Biochemist: The target is a Cdc37 C-terminal domain-containing protein from Rhabditida: MLVYRFRAADPSYAKMFRQEVDAFCDRLRKRGKDKRDAAIAEYETEEKAKRIAASPGGMDPQEVYESLPEDMRAAFDSQEVARLQEVAEKMDREVFTYHLQRCIDSGLWIPDANAAKEETVNNN

The starting design is a 73-residue minibinder: SAAEREEERRDFLAFIERNLRRLAAFARRTGEAGTAREMGERMWDQLAEILGLMPDIVTEADREAVIRRVFDQ

Where does it sit?

Structural biologist: Its first two helices lie against a mostly helical site spanning target Val81 to Lys117, plus a loop around Pro56. All structures and outcomes here are computed predictions, not measurements. Each mutant is compared with the parent sequence, the best design so far.

Biochemist: Binder Leu51, in helix 2, rests against target Arg93 and Phe96. Does L51D strengthen binding?

Structural biologist: No, predicted binding gets weaker. No reliable pose emerges; a carboxylate is probably costly to bury beside the target's phenylalanine, even with an arginine nearby.

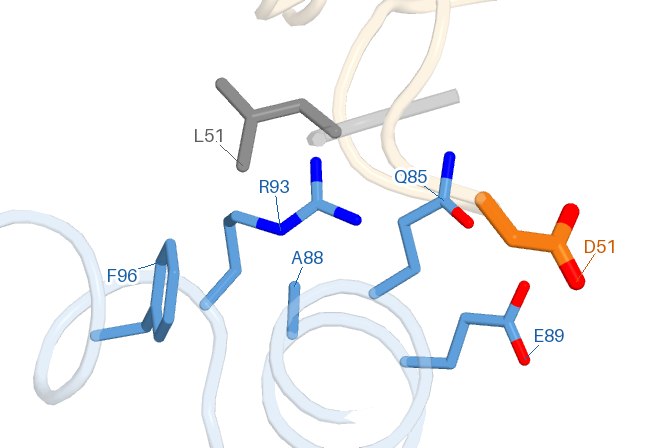
L51D overlaid on the parent pose, with the old side chain gray, the new one orange, and target residues, including Arg93 and Phe96, blue. These views use one predicted model apiece and draw its polar contacts as dashes; the text counts only contacts that most of the models share.

Biochemist: Binder Gln46, in helix 2, touches target Trp109. What does Q46R do to engagement?

Structural biologist: Weaker engagement is predicted, and the binder's placement becomes uncertain. A longer, charged side chain may fit poorly against that tryptophan.

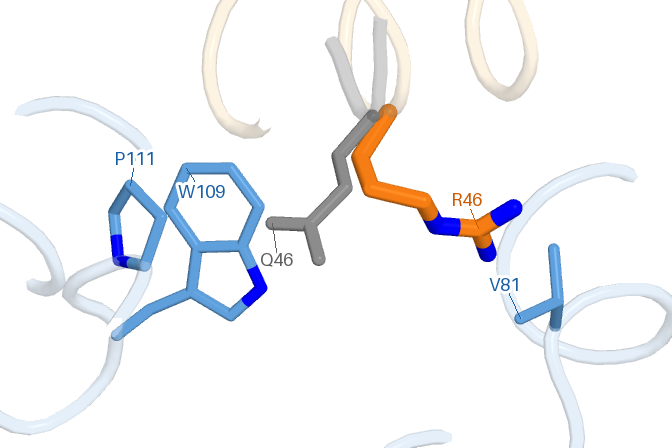
Q46R on the parent pose, with target Val81, Trp109 and Pro111.

Biochemist: Binder Glu8, in helix 1, forms a salt bridge with target Arg93. After E8I, is binding more or less avid?

Structural biologist: Apparently neither; modelled binding looks unchanged, so the parent stays. Isoleucine only grazes Arg93, but binder Asp11 takes over the salt bridge, which may compensate.

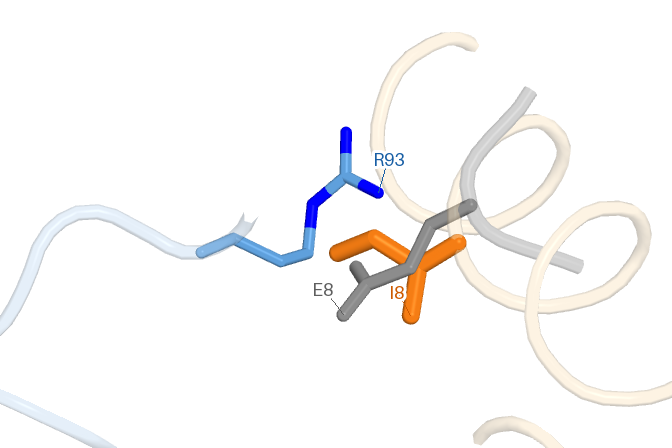
E8I beside target Arg93.

Biochemist: Binder Leu47, in helix 2, nestles against target Leu100 and Trp109. Does L47F strengthen binding?

Structural biologist: No, it is predicted to weaken, with no dependable pose. The rigid ring may crowd a space that suits leucine.

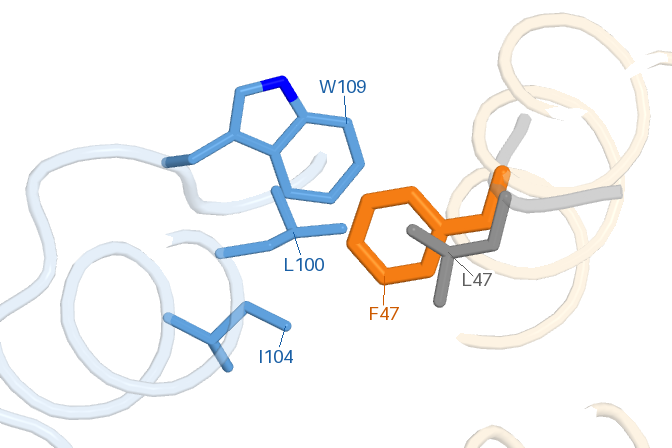
L47F with target Leu100, Ile104 and Trp109.

Biochemist: Binder Ile50, in helix 2, contacts target Leu84 and Phe96. Predict the consequence of I50A.

Structural biologist: Probably weaker engagement, by the prediction. The pose is unresolved, but alanine is presumably too short to fill that hydrophobic patch.

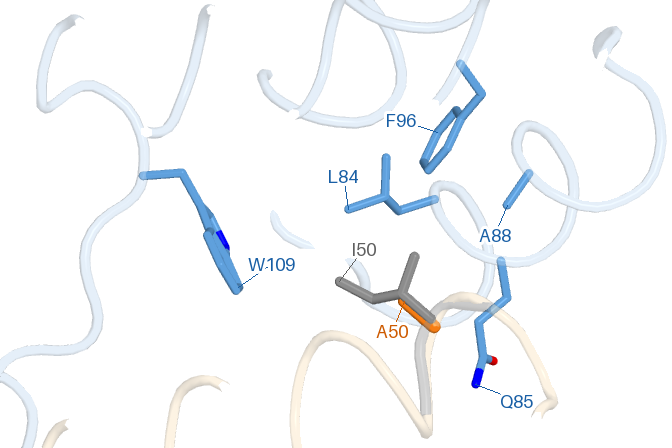
I50A on the parent pose, near target Leu84, Phe96 and Trp109.

Biochemist: And with I50N facing the same target residues, is binding more or less avid?

Structural biologist: Less avid, the prediction suggests, again without a clear pose. Asparagine restores some bulk but is polar, so this position seems to need hydrophobicity as well as size.

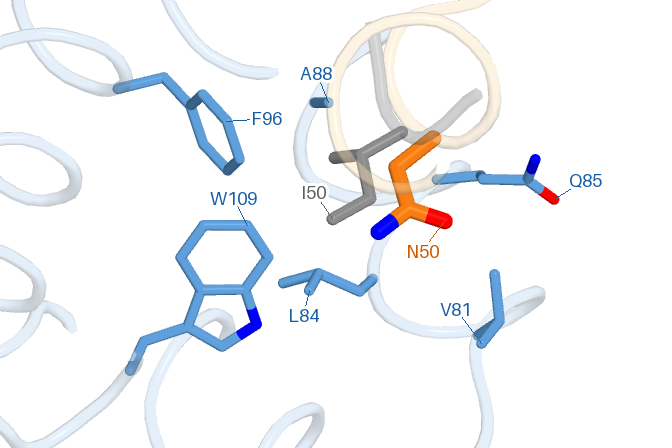
I50N on the parent pose, near target Val81, Leu84 and Phe96.

Biochemist: Back to binder Leu47, against target Leu100 and Trp109. Does L47W strengthen binding?

Structural biologist: No, computed binding gets weaker, and the placement is unreliable. Both aromatics fare worse than leucine, suggesting that shape matters here beyond hydrophobicity.

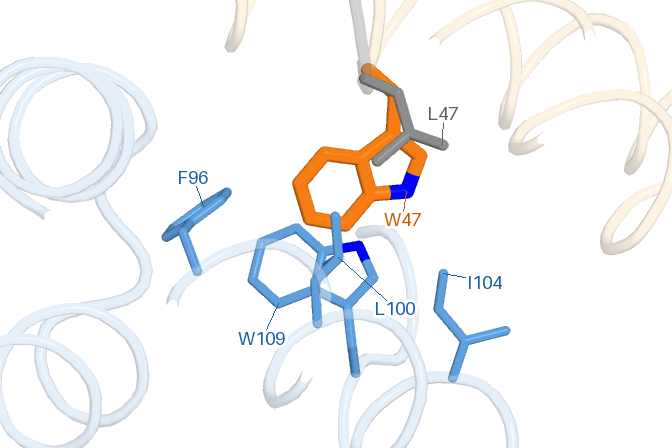
L47W among target Phe96, Leu100, Ile104 and Trp109.

Biochemist: Binder Arg29, in helix 1, brushes target Ser55 and Pro56. What follows from R29F?

Structural biologist: Weaker engagement is expected. No convincing pose results, and such light original contacts don't explain why.

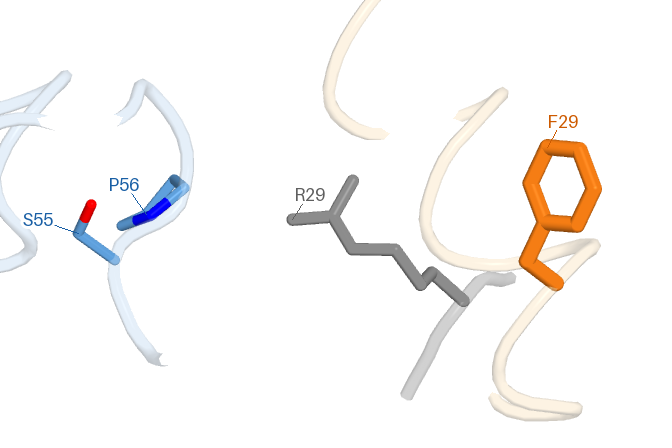
R29F on the parent pose, beside target Ser55 and Pro56.

Biochemist: Binder Glu49, in helix 2, touches target Val81 and makes a backbone hydrogen bond to target Gln85. After E49Q, is binding more or less avid?

Structural biologist: More avid in the prediction, so this becomes the parent sequence. Gln49 keeps both contacts, while binder Arg42 gains target Pro111 and binder Met39 leaves target Ala113. A neutral amide may sit more comfortably than a charge beside valine.

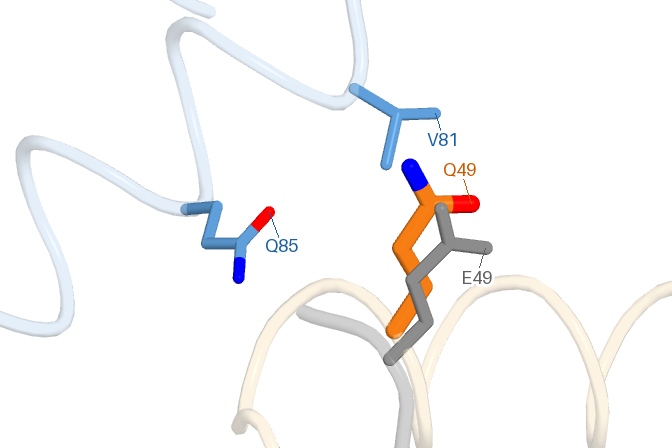
E49Q with target Val81 and Gln85.

Biochemist: Binder Arg22, in helix 1, forms a salt bridge with target Asp105. Does R22L strengthen binding?

Structural biologist: Yes, predicted binding strengthens greatly, and the swap joins E49Q in the parent. Leu22 gives up the salt bridge and settles against target Pro56. Burying nonpolar surface there probably pays better than an ion pair that competes with water.

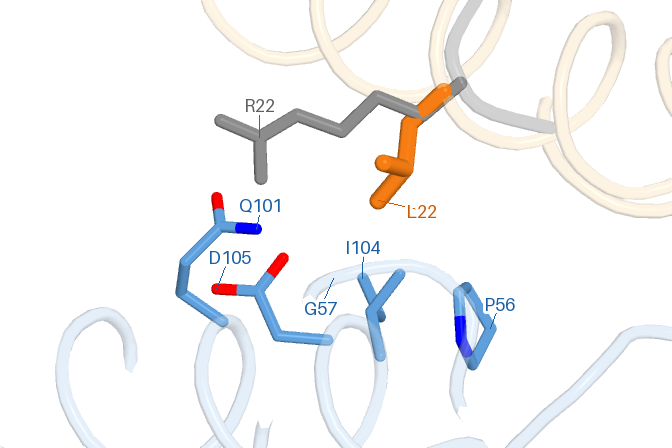
R22L near target Pro56, Ile104 and Asp105.

Biochemist: In this parent, binder Leu51 leans on target Phe96. Predict the consequence of L51Y.

Structural biologist: Stronger engagement is predicted, and the swap is carried forward. Tyr51 lies against target Arg93, Phe96 and Leu100 and hydrogen-bonds to Thr97, though binder Leu47 loses touch with Leu100. Unlike aspartate, tyrosine plausibly covers the nonpolar surface while offering its polar tip a partner.

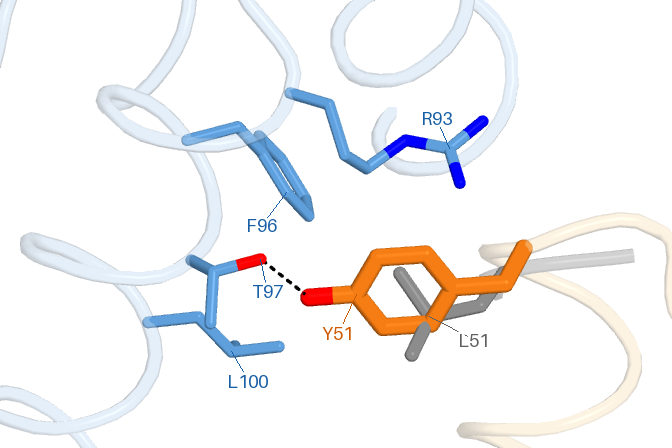
L51Y with target Arg93, Phe96, Thr97 and Leu100.

Biochemist: Binder Asn19, in helix 1, hydrogen-bonds to target Gln101 and touches Ile104. After N19I, is binding more or less avid?

Structural biologist: Less avid, as modelled. Isoleucine still meets Ile104 but cannot make the hydrogen bond, which is the likely cost. Packing also rearranges elsewhere, with binder Leu47 and Ile50 losing target Trp109.

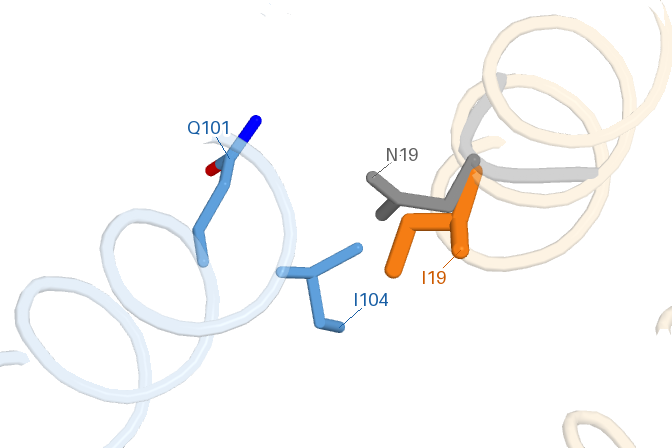
N19I with target Gln101 and Ile104.

Biochemist: Binder Glu38, in helix 2, only just reaches target Ala116. Does E38A strengthen binding?

Structural biologist: No, predicted binding stays about the same, and the swap isn't kept. Binder Ala38 and Met39 now contact Ala116, while binder Arg42 loses its hydrogen bond to the backbone of target Asp112. These changes may cancel.

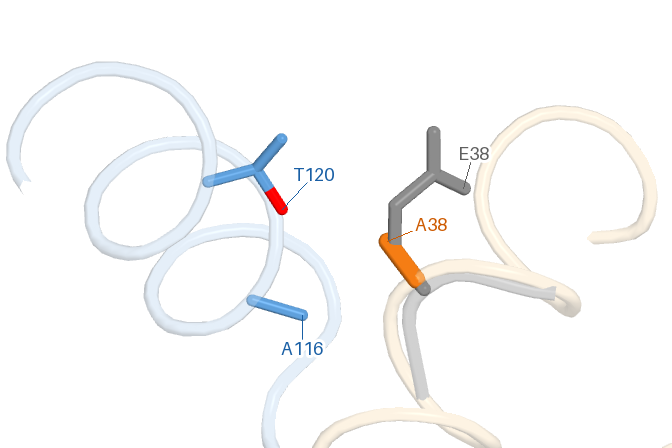
E38A near target Ala116 and Thr120.

Biochemist: Binder Arg18, in helix 1, initially hydrogen-bonded to target Gln101, only skims it in this parent. What does R18Y do to engagement?

Structural biologist: Much weaker engagement is predicted, with no trustworthy pose. That faint contact doesn't account for so large a loss.

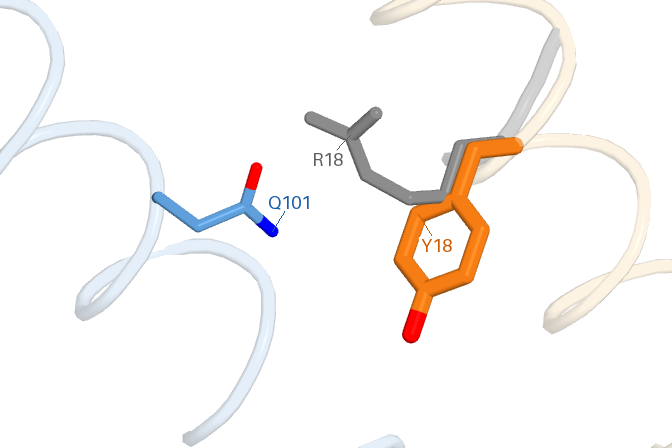
R18Y on the parent pose, beside target Gln101.

Biochemist: Binder Glu32, in helix 2, lightly touches target Ala113. After E32F, is binding more or less avid?

Structural biologist: Far less avid, by the prediction. The binder shifts, with Phe32 grazing target Arg5 and Phe6. Binder Met39, Arg42 and Ile50 lose their packing against target Ala113, Pro111 and Trp109, respectively. The exposed ring may favor a poorer arrangement.

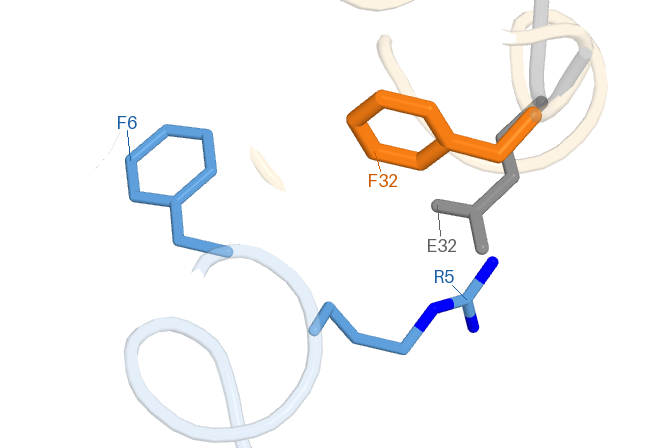
E32F with the parent binder overlaid on the mutant pose, near target Arg5 and Phe6.

Biochemist: Binder Phe26, in helix 1, covers target Ser55, Pro56 and Ile110. Does F26H strengthen binding?

Structural biologist: No, computed binding stays about the same, and the parent stands. Of those partners, histidine keeps only Pro56, so a flat ring against the proline may be what counts.

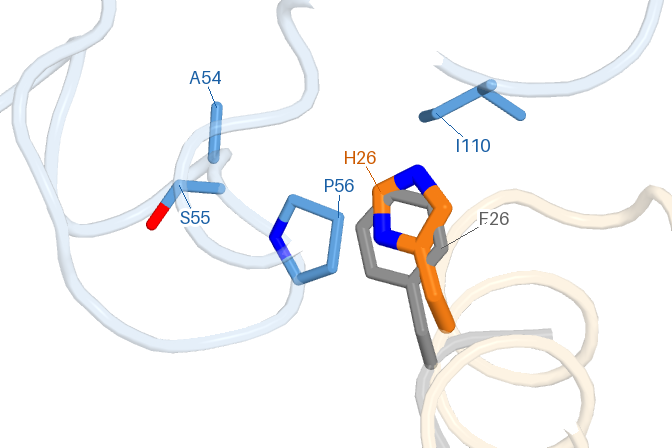
F26H with target Ser55, Pro56 and Ile110.

Biochemist: Predict the consequence of F26M, replacing that same ring.

Structural biologist: Much weaker engagement is expected. Methionine reaches target Pro56 and Ile110, but the binder moves and its Phe15 loses target Thr97. A flexible chain perhaps cannot brace the pose as a ring does.

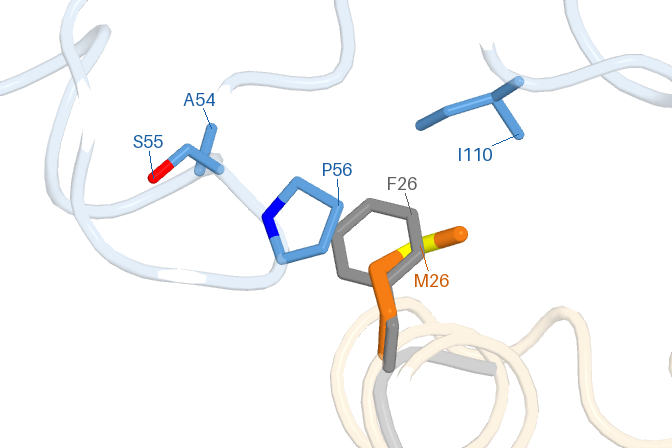
F26M with target Ser55, Pro56 and Ile110.

Biochemist: Binder Phe15, in helix 1, sits against target Thr97. After F15V, is binding more or less avid?

Structural biologist: Far less avid in the prediction, with no settled pose. Valine probably falls short of the target surface, and its branching suits helices less well.

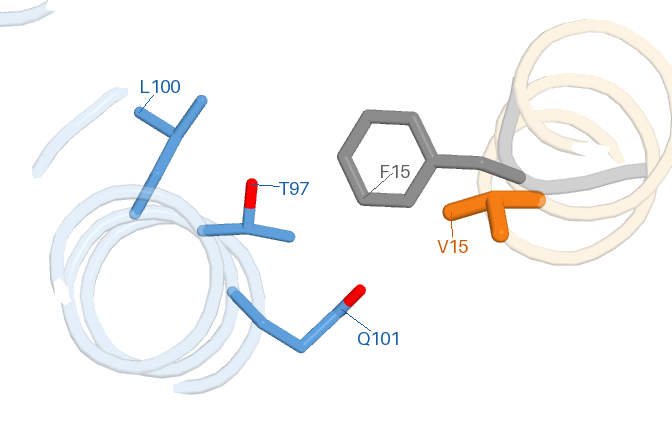
F15V on the parent pose, near target Thr97, Leu100 and Gln101.

Biochemist: Returning to binder Phe26, over target Ser55, Pro56 and Ile110, does F26Y strengthen binding?

Structural biologist: No, modelled binding stays about the same, so phenylalanine remains. Tyrosine keeps those contacts, consistent with a preference for a ring, and its hydroxyl seems to add nothing.

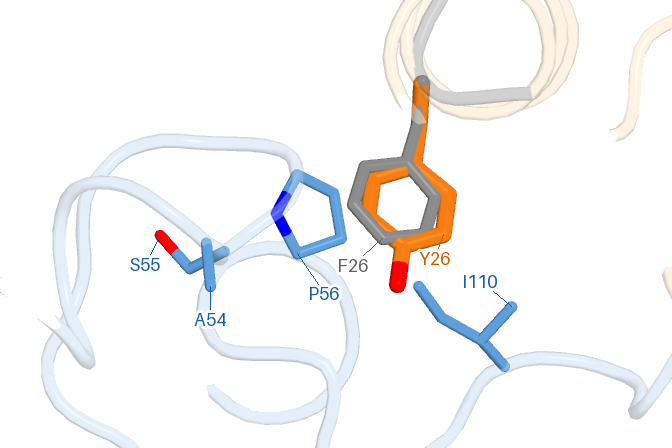
F26Y with target Ser55, Pro56 and Ile110.

Biochemist: Which design is best overall?

Structural biologist: R22L/E49Q/L51Y, which has a confidently modelled interface and is predicted to bind far better than the start: SAAEREEERRDFLAFIERNLRLLAAFARRTGEAGTAREMGERMWDQLAQIYGLMPDIVTEADREAVIRRVFDQ

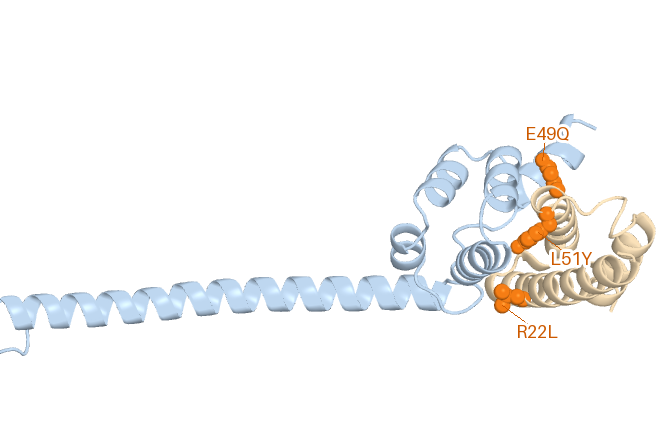
The final complex, with the target pale blue, the binder pale orange, and the side chains changed by R22L/E49Q/L51Y as orange spheres.

Biochemist: So what does this target want from a binder?

Structural biologist: Along binder helix 2, the predictions favor well-fitted hydrophobic side chains: Leu47 on target Trp109, Ile50 among target Val81, Leu84, Phe96 and Trp109, and Tyr51 covering target Phe96 and Leu100 while hydrogen-bonding to Thr97. Beside them, neutral glutamine is preferred to arginine at binder position 46 and to glutamate at 49.

Along helix 1, they favor bulky Phe15 against target Thr97, Asn19 hydrogen-bonding to target Gln101, and both Leu22 and an aromatic ring at 26 against target Pro56. Binder positions 8 and 38 tolerate the swaps tried.

In the binder, they disfavor aromatics at 47, small or polar residues at 50, aspartate at 51, valine at 15, isoleucine at 19 and methionine at 26. They also disfavor aromatic replacements for the charged edge residues Arg18, Arg29 and Glu32, so light contact alone doesn't mean a position is free to change.